Changing a nanobody's interface with a DsrE family protein

The target was a DsrE family protein from Alphaproteobacteria, possibly a single domain of it: MDVMVHISSADGAAVAGPLMRALTRAGGAWGCFVTNDGVRLLDDDGIIEAMSGAARAVVCERSWEKTGRAVADCPIEKGSQTINSAMMAEARRLVSL

The starting binder was a nanobody of 121 residues: QVQLQESGGGLVQAGGSLRLSCAASRSDLFILYANWYRQPPGMQRELVATIDANGYPDYADSVKGRFTISRDRARNTVYLQMNSLKPEDTGVYYCNARIYFEDSPGGGNYWGQGTQVTVSS

Structure prediction before any mutation:
Amino acid sequence: MDVMVHISSADGAAVAGPLMRALTRAGGAWGCFVTNDGVRLLDDDGIIEAMSGAARAVVCERSWEKTGRAVADCPIEKGSQTINSAMMAEARRLVSL
Amino acid sequence: QVQLQESGGGLVQAGGSLRLSCAASRSDLFILYANWYRQPPGMQRELVATIDANGYPDYADSVKGRFTISRDRARNTVYLQMNSLKPEDTGVYYCNARIYFEDSPGGGNYWGQGTQVTVSS
Repeated sequence: MDVMVHISSADGAAVAGPLMRALTRAGGAWGCFVTNDGVRLLDDDGIIEAMSGAARAVVCERSWEKTGRAVADCPIEKGSQTINSAMMAEARRLVSL
Repeated sequence: QVQLQESGGGLVQAGGSLRLSCAASRSDLFILYANWYRQPPGMQRELVATIDANGYPDYADSVKGRFTISRDRARNTVYLQMNSLKPEDTGVYYCNARIYFEDSPGGGNYWGQGTQVTVSS
């Protein structure tokens, strides 16, 4: 994995989609992990579509549960901090949003 | 207006296979993620399978190893391959999908009308 995008707040919402589309166009493998208030980006269908270009997109399962949304409405894989740690260890570059 | 249409249901003997399709009525949309539900006779509707935005699948325990959800993004179609069917799999199967339009409003969650699957012993 070349780039991991770590999303832990809603502040990067305007940048997230454009960044993800650029990473997909660049052709390298990229992934993202969404946690805490970053789950609010999963309300944006354009960002979800941009995530389809990732090699892996994961949301923290506890953060997803706190949204109160149904399991069937989760747009990406649910995972734990173990997956987050594995993704961080594998990536050459980390971008935090 | 968006409509999801299921097809591929029917009558099959136990041990048989069926492939369900769920197609969107328009070509200018994206299916972001999708789910298959089923409603057995006299029972509540239950989640069977999910496929997320990256194509990652998940399954109810009762169908793991027998069913496979997949997606053709170019055709805006979601599939459920059902192998080794059992009488307990009998029911009406519904697709549910999150729809996105890049250049217009009107996205949201949509349901198909359902397709009957009947598995005889």

Residues are numbered sequentially along each chain, not by an antibody numbering scheme. Every structure and outcome described here was computed, and none was measured.

The site had two neighbouring parts. One was a target helix carrying the acidic D45 and E49, along with G46, I48, M51 and S52. The other ran from the helical A72 and D73 through a loop containing P75 and I76 to E77 in a strand.

The binder met the first helix with F30 and L32 of CDR1 and Y100 of CDR3, while its R98 and framework R73 formed salt bridges with target D45 and E49, respectively. Binder Y33, N35 and L47 covered the stretch around target A72, D73 and P75. CDR2 lay along target P75 to E77, and its N54 hydrogen-bonded to the backbone of target M51, S52 and A54. Each trial was made on the current lead, meaning the best design up to that point, and compared with it.

The first trial, R98K in CDR3, was predicted to impair binding. Lysine kept the salt bridge that arginine had made with target D45, so the contacts did not explain the loss. Arginine's longer reach and broad guanidinium group may suit this carboxylate better than a single amino group does. R98 was retained.

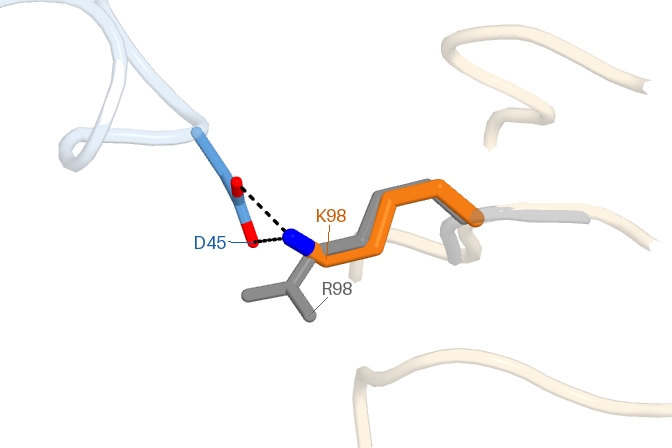
R98K beside target D45, with the old side chain in gray, the new one in orange and the target in blue, as in all the close-ups. Here and below, any dashes link polar atoms that lie close in one sampled model; the text follows the consensus of the predictions, so the two can differ.

Y33F in CDR1 was predicted to be advantageous in trial 2. Tyrosine had rested against target D73 and P75 and hydrogen-bonded to the D73 backbone. Phenylalanine gave up that bond but kept the contact with both residues. A hydroxyl must shed water to enter an interface, and this one may not have repaid the cost. The F33 design became the current lead.

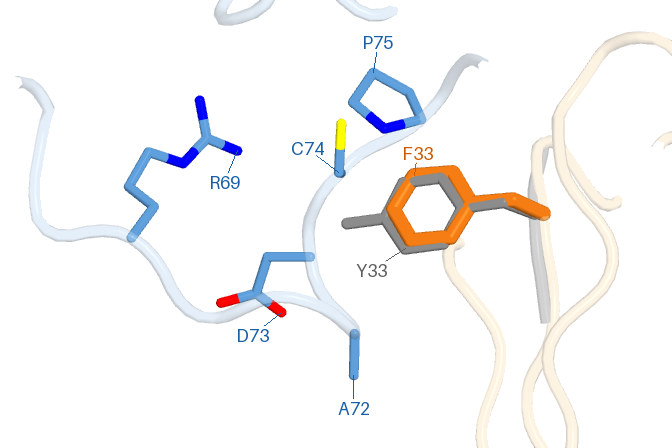
Y33F with target R69, A72, D73, C74 and P75.

In trial 3, Y100K in CDR3 ranked lower. Like tyrosine, lysine lay across target D45, G46 and E49, and it added a salt bridge with E49. However, binder R73 lost its own bridge to E49, and binder N54 lost its hydrogen bond to the target S52 backbone. The new charge seemed to replace an existing interaction instead of adding to it, and Y100 stayed.

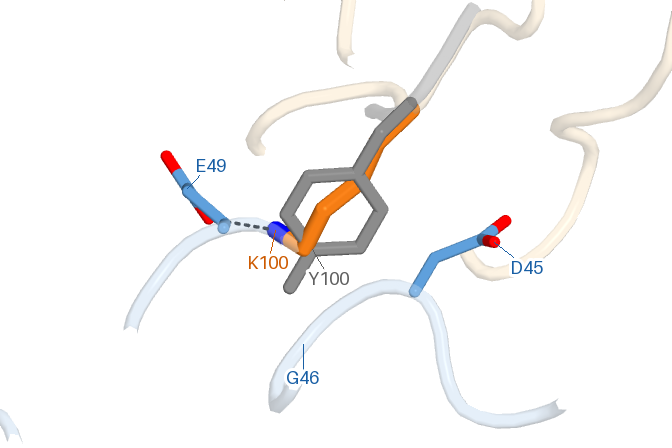
Y100K with target D45, G46 and E49.

Trial 4 placed arginine at the same position, and Y100R was predicted to be severely damaging. Arginine touched the same target residues and paired with E49, again at the expense of the bridge from binder R73. Competition for one carboxylate could account for both results, although the contacts did not show why arginine fared worse than lysine.

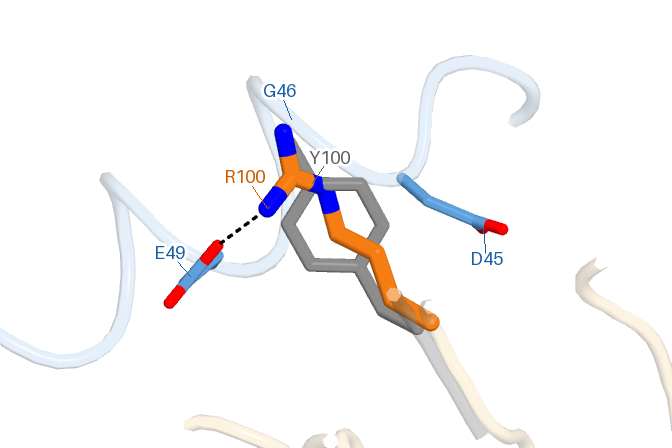
Y100R with target D45, G46 and E49.

F33W, the change in trial 5, was predicted to weaken binding. Tryptophan still met target D73 and P75, but binder N35 no longer nestled against target A72, and binder N54 lost its bond to the target S52 backbone. The larger double ring may have nudged other parts of the interface out of place, so the lead kept F33.

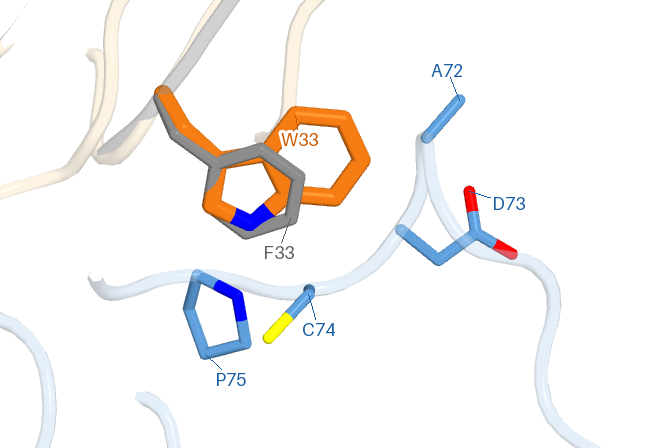
F33W with target A72, D73, C74 and P75.

With Y100N in trial 6, the design ranked far lower. The prediction no longer settled on a reliable complex, so no new contacts could be read. Asparagine is short and polar, and it probably could not cover the helix surface at target D45, G46 and E49 as the tyrosine ring had.

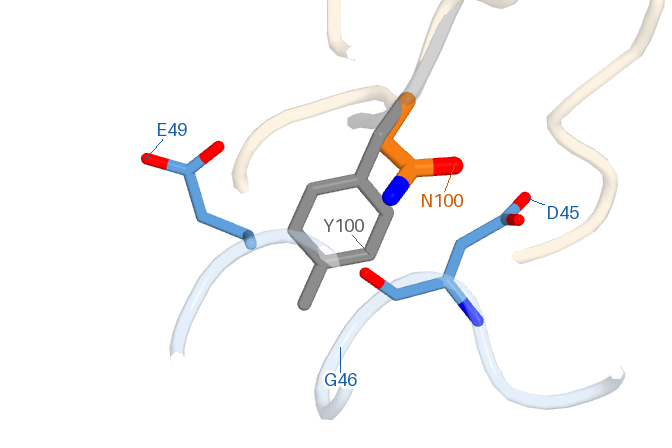
Y100N, laid onto the earlier design's pose, with target D45, G46 and E49.

Trial 7 introduced F101P in CDR3, which was predicted to impair binding greatly. Neither residue made lasting contact with the target, so any explanation had to be indirect. Proline restricts the backbone and lacks an amide hydrogen, and it may have distorted the loop that presents R98 and Y100. F101 was kept.

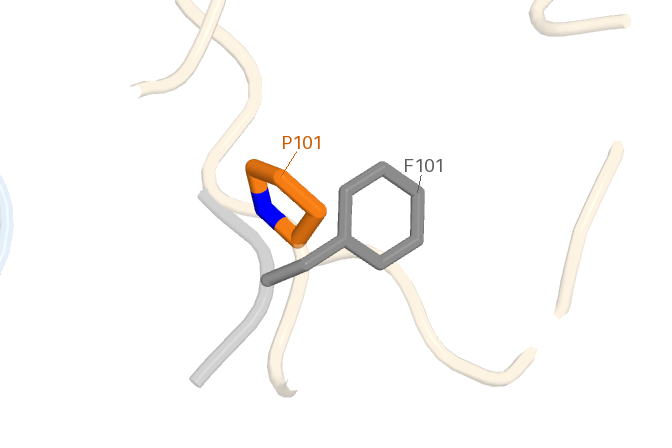
F101P, with no target residue close enough to be drawn.

Trial 8 combined D52E in CDR2 with R98E and Y100W in CDR3, and the design ranked far below the current lead. Its position on the target became uncertain. In the lead, binder D52 had touched target I76 and bonded to the E77 backbone, R98 had paired with target D45, and Y100 had covered the helix. Placing glutamate opposite D45 would be expected to turn attraction into repulsion, but none of these discarded changes could be blamed individually.

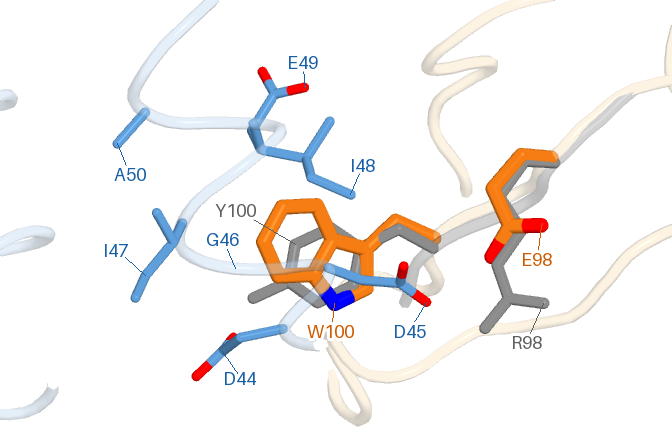
Y100W and R98E, laid onto the earlier design's pose, with the target stretch from D44 to A50.

D52N in CDR2 was predicted to be tolerated in trial 9, ranking about level with the current lead. Asparagine stayed against target I76 but lacked aspartate's hydrogen bond to the E77 backbone. Binder N54 exchanged its bonds to the backbone of target M51 and S52 for simple contact with S52. Removing a negative charge near target E77 may have offset these losses. With no gain, the change was not adopted.

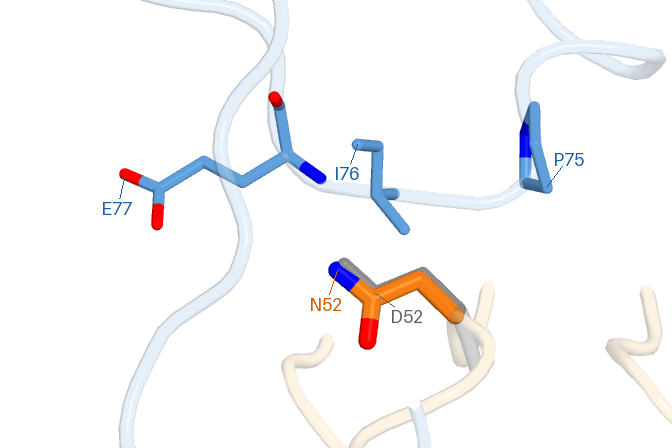
Binder D52N with target P75, I76 and E77.

In trial 10, F30L and N35S in CDR1 and N109S in CDR3 were together predicted to be damaging. Leucine preserved phenylalanine's contact with target E49. Binder N35 had lain against target A72 and bonded to its backbone, whereas the shorter serine only grazed it. Position 109 lost a faint contact with target D73. The loosened hold on A72 was a plausible cause, though it was not tested alone, and the lead was unchanged.

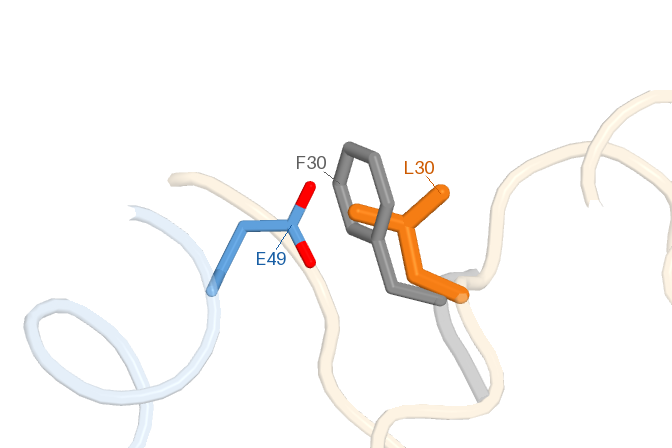
F30L beside target E49.

Y100H ranked lower in trial 11. Histidine touched target D45 and E49 and hydrogen-bonded to E49, but the smaller ring lost tyrosine's contact with G46. As with lysine and arginine, a new polar interaction with E49 coincided with loss of the bridge from binder R73. Tyrosine, which remained in the lead, apparently covered the helix while leaving that pairing undisturbed.

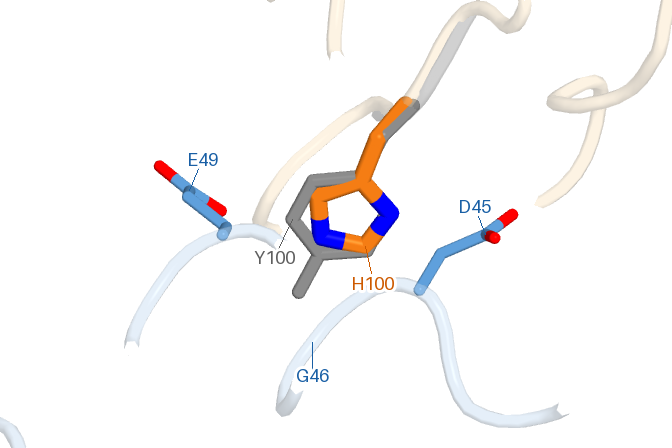
Y100H with target D45, G46 and E49.

The twelfth trial, L32S in CDR1, was predicted to damage binding severely. Leucine had sat against target D45, I48 and E49, and with serine no dependable binding arrangement emerged. A small hydroxyl side chain would leave I48 and the nonpolar stems of the acidic residues poorly covered, which suggested that L32 served as a hydrophobic anchor. It was retained.

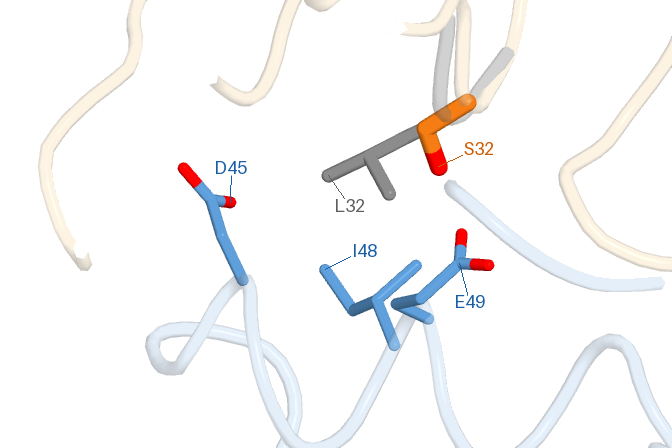
L32S, laid onto the earlier design's pose, with target D45, I48 and E49.

Trial 13 made the CDR2 change D52T, which was predicted to improve binding. Threonine lost the bond to the target E77 backbone but touched P75 as well as I76. Binder N54 rearranged as it had with D52N, and binder R73 gained a hydrogen bond to target S52. Since asparagine had also removed the charge without benefit, the gain more likely came from threonine's branched, partly nonpolar shape or from the new R73 bond. This design became the current lead, carrying F33 and T52.

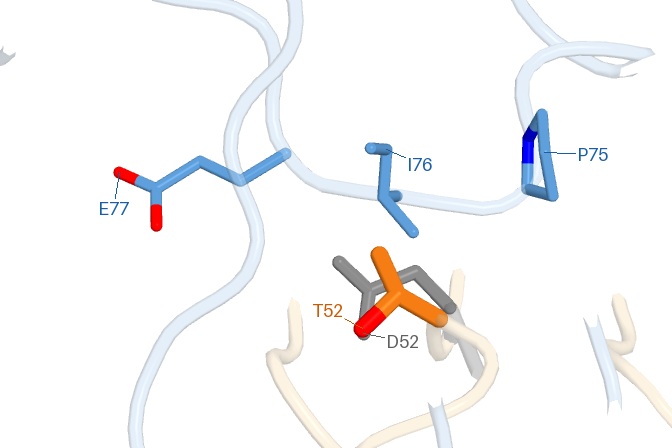
Binder D52T with target P75, I76 and E77.

In trial 14, F33M was predicted to be tolerated, with essentially no change in rank. Methionine kept the contacts with target D73 and P75 and also reached C74. Binder R98 gained a hydrogen bond to the target L42 backbone but came close to the like-charged target R69. Position 33 thus seemed to need a nonpolar side chain of moderate size, not necessarily a ring. F33 stayed in the lead.

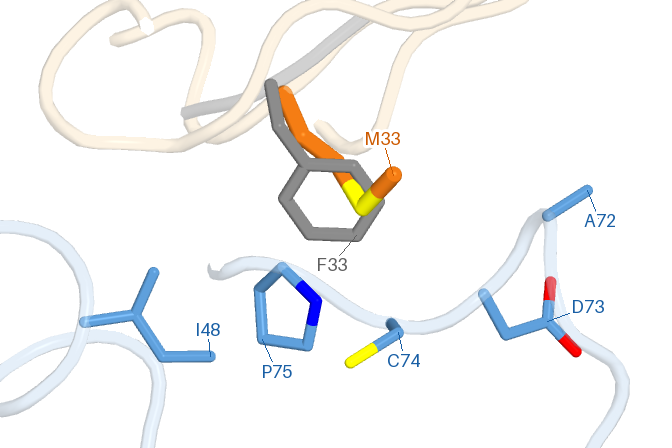
F33M with target I48, A72, D73, C74 and P75.

Trial 15 joined A53V in CDR2 to Y100K and G108D in CDR3, and the combination ranked higher. Valine kept alanine's backbone-to-backbone hydrogen bond with target P75 and added contact with target I48, M51 and S52. K100 touched target D45 and paired with E49, without tyrosine's contact with G46, while position 108 had no stable target contact before or after. Binder F30 reached target S52 and the backbone of binder G107 bonded to target D45, but binder R73 lost its links to E49 and S52.

Valine's filling of a largely nonpolar space was an appealing explanation, particularly as Y100K alone had ranked lower in an earlier lead. Neither A53V nor G108D was tested separately, however, so the credit belonged to the set. All three changes passed into the current lead.

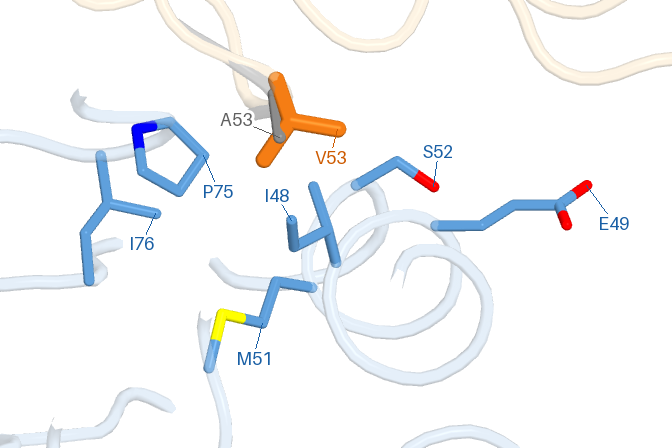
A53V with target I48, E49, M51, S52, P75 and I76.

T52V and V53I in CDR2, with G107K in CDR3, were predicted to be highly damaging in trial 16. The CDR2 replacements touched the same target residues as before, and K107 exchanged glycine's backbone bond to target D45 for a salt bridge. New contacts formed between binder F33 and target C74, binder Y37 and target A72, and binder Y56 and target R56. Meanwhile binder F30 left target E49 and S52, and binder L32 left D45. Added bulk may have tilted the nanobody away from the acidic helix, though no single change was isolated. None was kept.

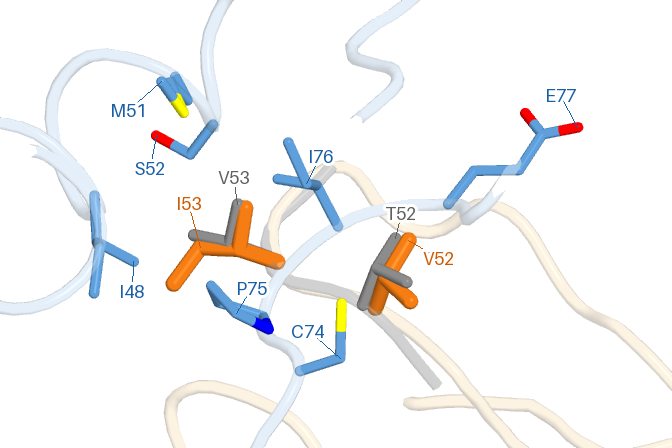
V53I and T52V with target I48, M51, S52 and C74 to E77.

Trial 17 brought together L32R and F33Y in CDR1 and Y56M in CDR2, and the result ranked far lower. R32 stayed against target I48 and E49 and paired with E49, but lost leucine's contact with D45. Y33 regained its bond to the target D73 backbone and reached I48, and M56 took over tyrosine's contact with target E77. Binder R73 recovered its bridge to E49, and binder Y37 replaced L47 against target A72, but binder F30 came away from the helix. Extra polar bonds apparently did not compensate for disturbed nonpolar contact. Only position 33 had been compared in isolation, where tyrosine had ranked below phenylalanine. The current lead stood.

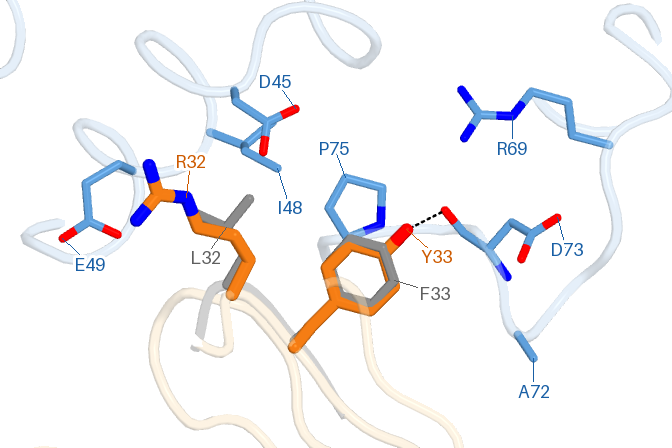
F33Y and L32R with target D45, I48, E49, R69, A72, D73 and P75.

F30W in CDR1 was predicted to impair binding in trial 18. Phenylalanine had rested on target E49 and S52, whereas tryptophan found no consistent contact with the target. Binder F33 gained contact with target C74, which did not make up the difference. The larger ring probably fitted poorly against the helix, and F30 was kept.

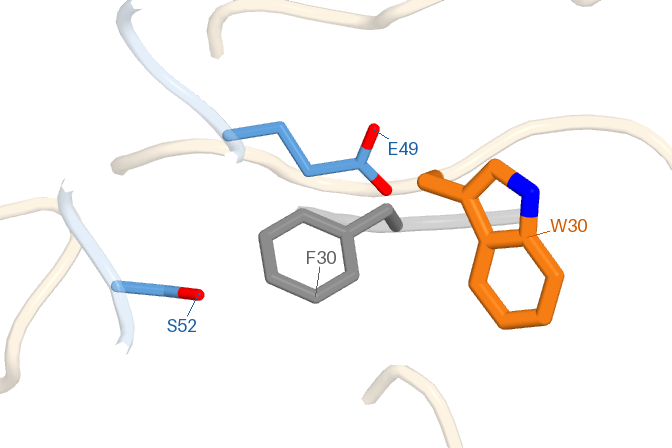
F30W with target E49 and S52.

The best design overall was therefore that of trial 15, carrying Y33F, D52T, A53V, Y100K and G108D. It ranked far above the starting nanobody, and its interface was predicted with confidence.

Its sequence was: QVQLQESGGGLVQAGGSLRLSCAASRSDLFILFANWYRQPPGMQRELVATITVNGYPDYADSVKGRFTISRDRARNTVYLQMNSLKPEDTGVYYCNARIKFEDSPGGDNYWGQGTQVTVSS

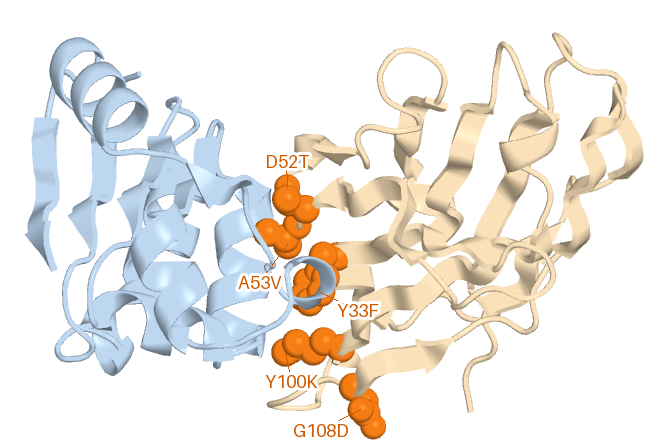
The whole final complex, with the target in pale blue, the binder in pale orange and the side chains that differ from the start as orange spheres.

Against this target, the predictions favored close-fitting, mostly nonpolar side chains on the helix and the P75 loop. That meant binder F30 over target E49 and S52, L32 against target D45, I48 and E49, and phenylalanine or methionine at 33 against target D73 and P75. In CDR2, they favored threonine at 52 beside target P75 and I76, and the best design placed valine at 53 against target I48, M51 and S52 while keeping its backbone bond to P75. Binder N35 and L47 held target A72, N54 bonded to the target A54 backbone, and Y56 lay against target E77.

Among charged contacts, the predictions favored arginine at 98 for target D45, and the best design added a backbone bond from G107. Target E49 was served by binder R73 or K100, but tyrosine outranked every single replacement tried at 100, and lysine was favored only alongside A53V and G108D. The predictions argued against tryptophan at 30 or 33, small polar residues at 32 or 100, proline at 101, and new salt bridges that came at the cost of existing contacts.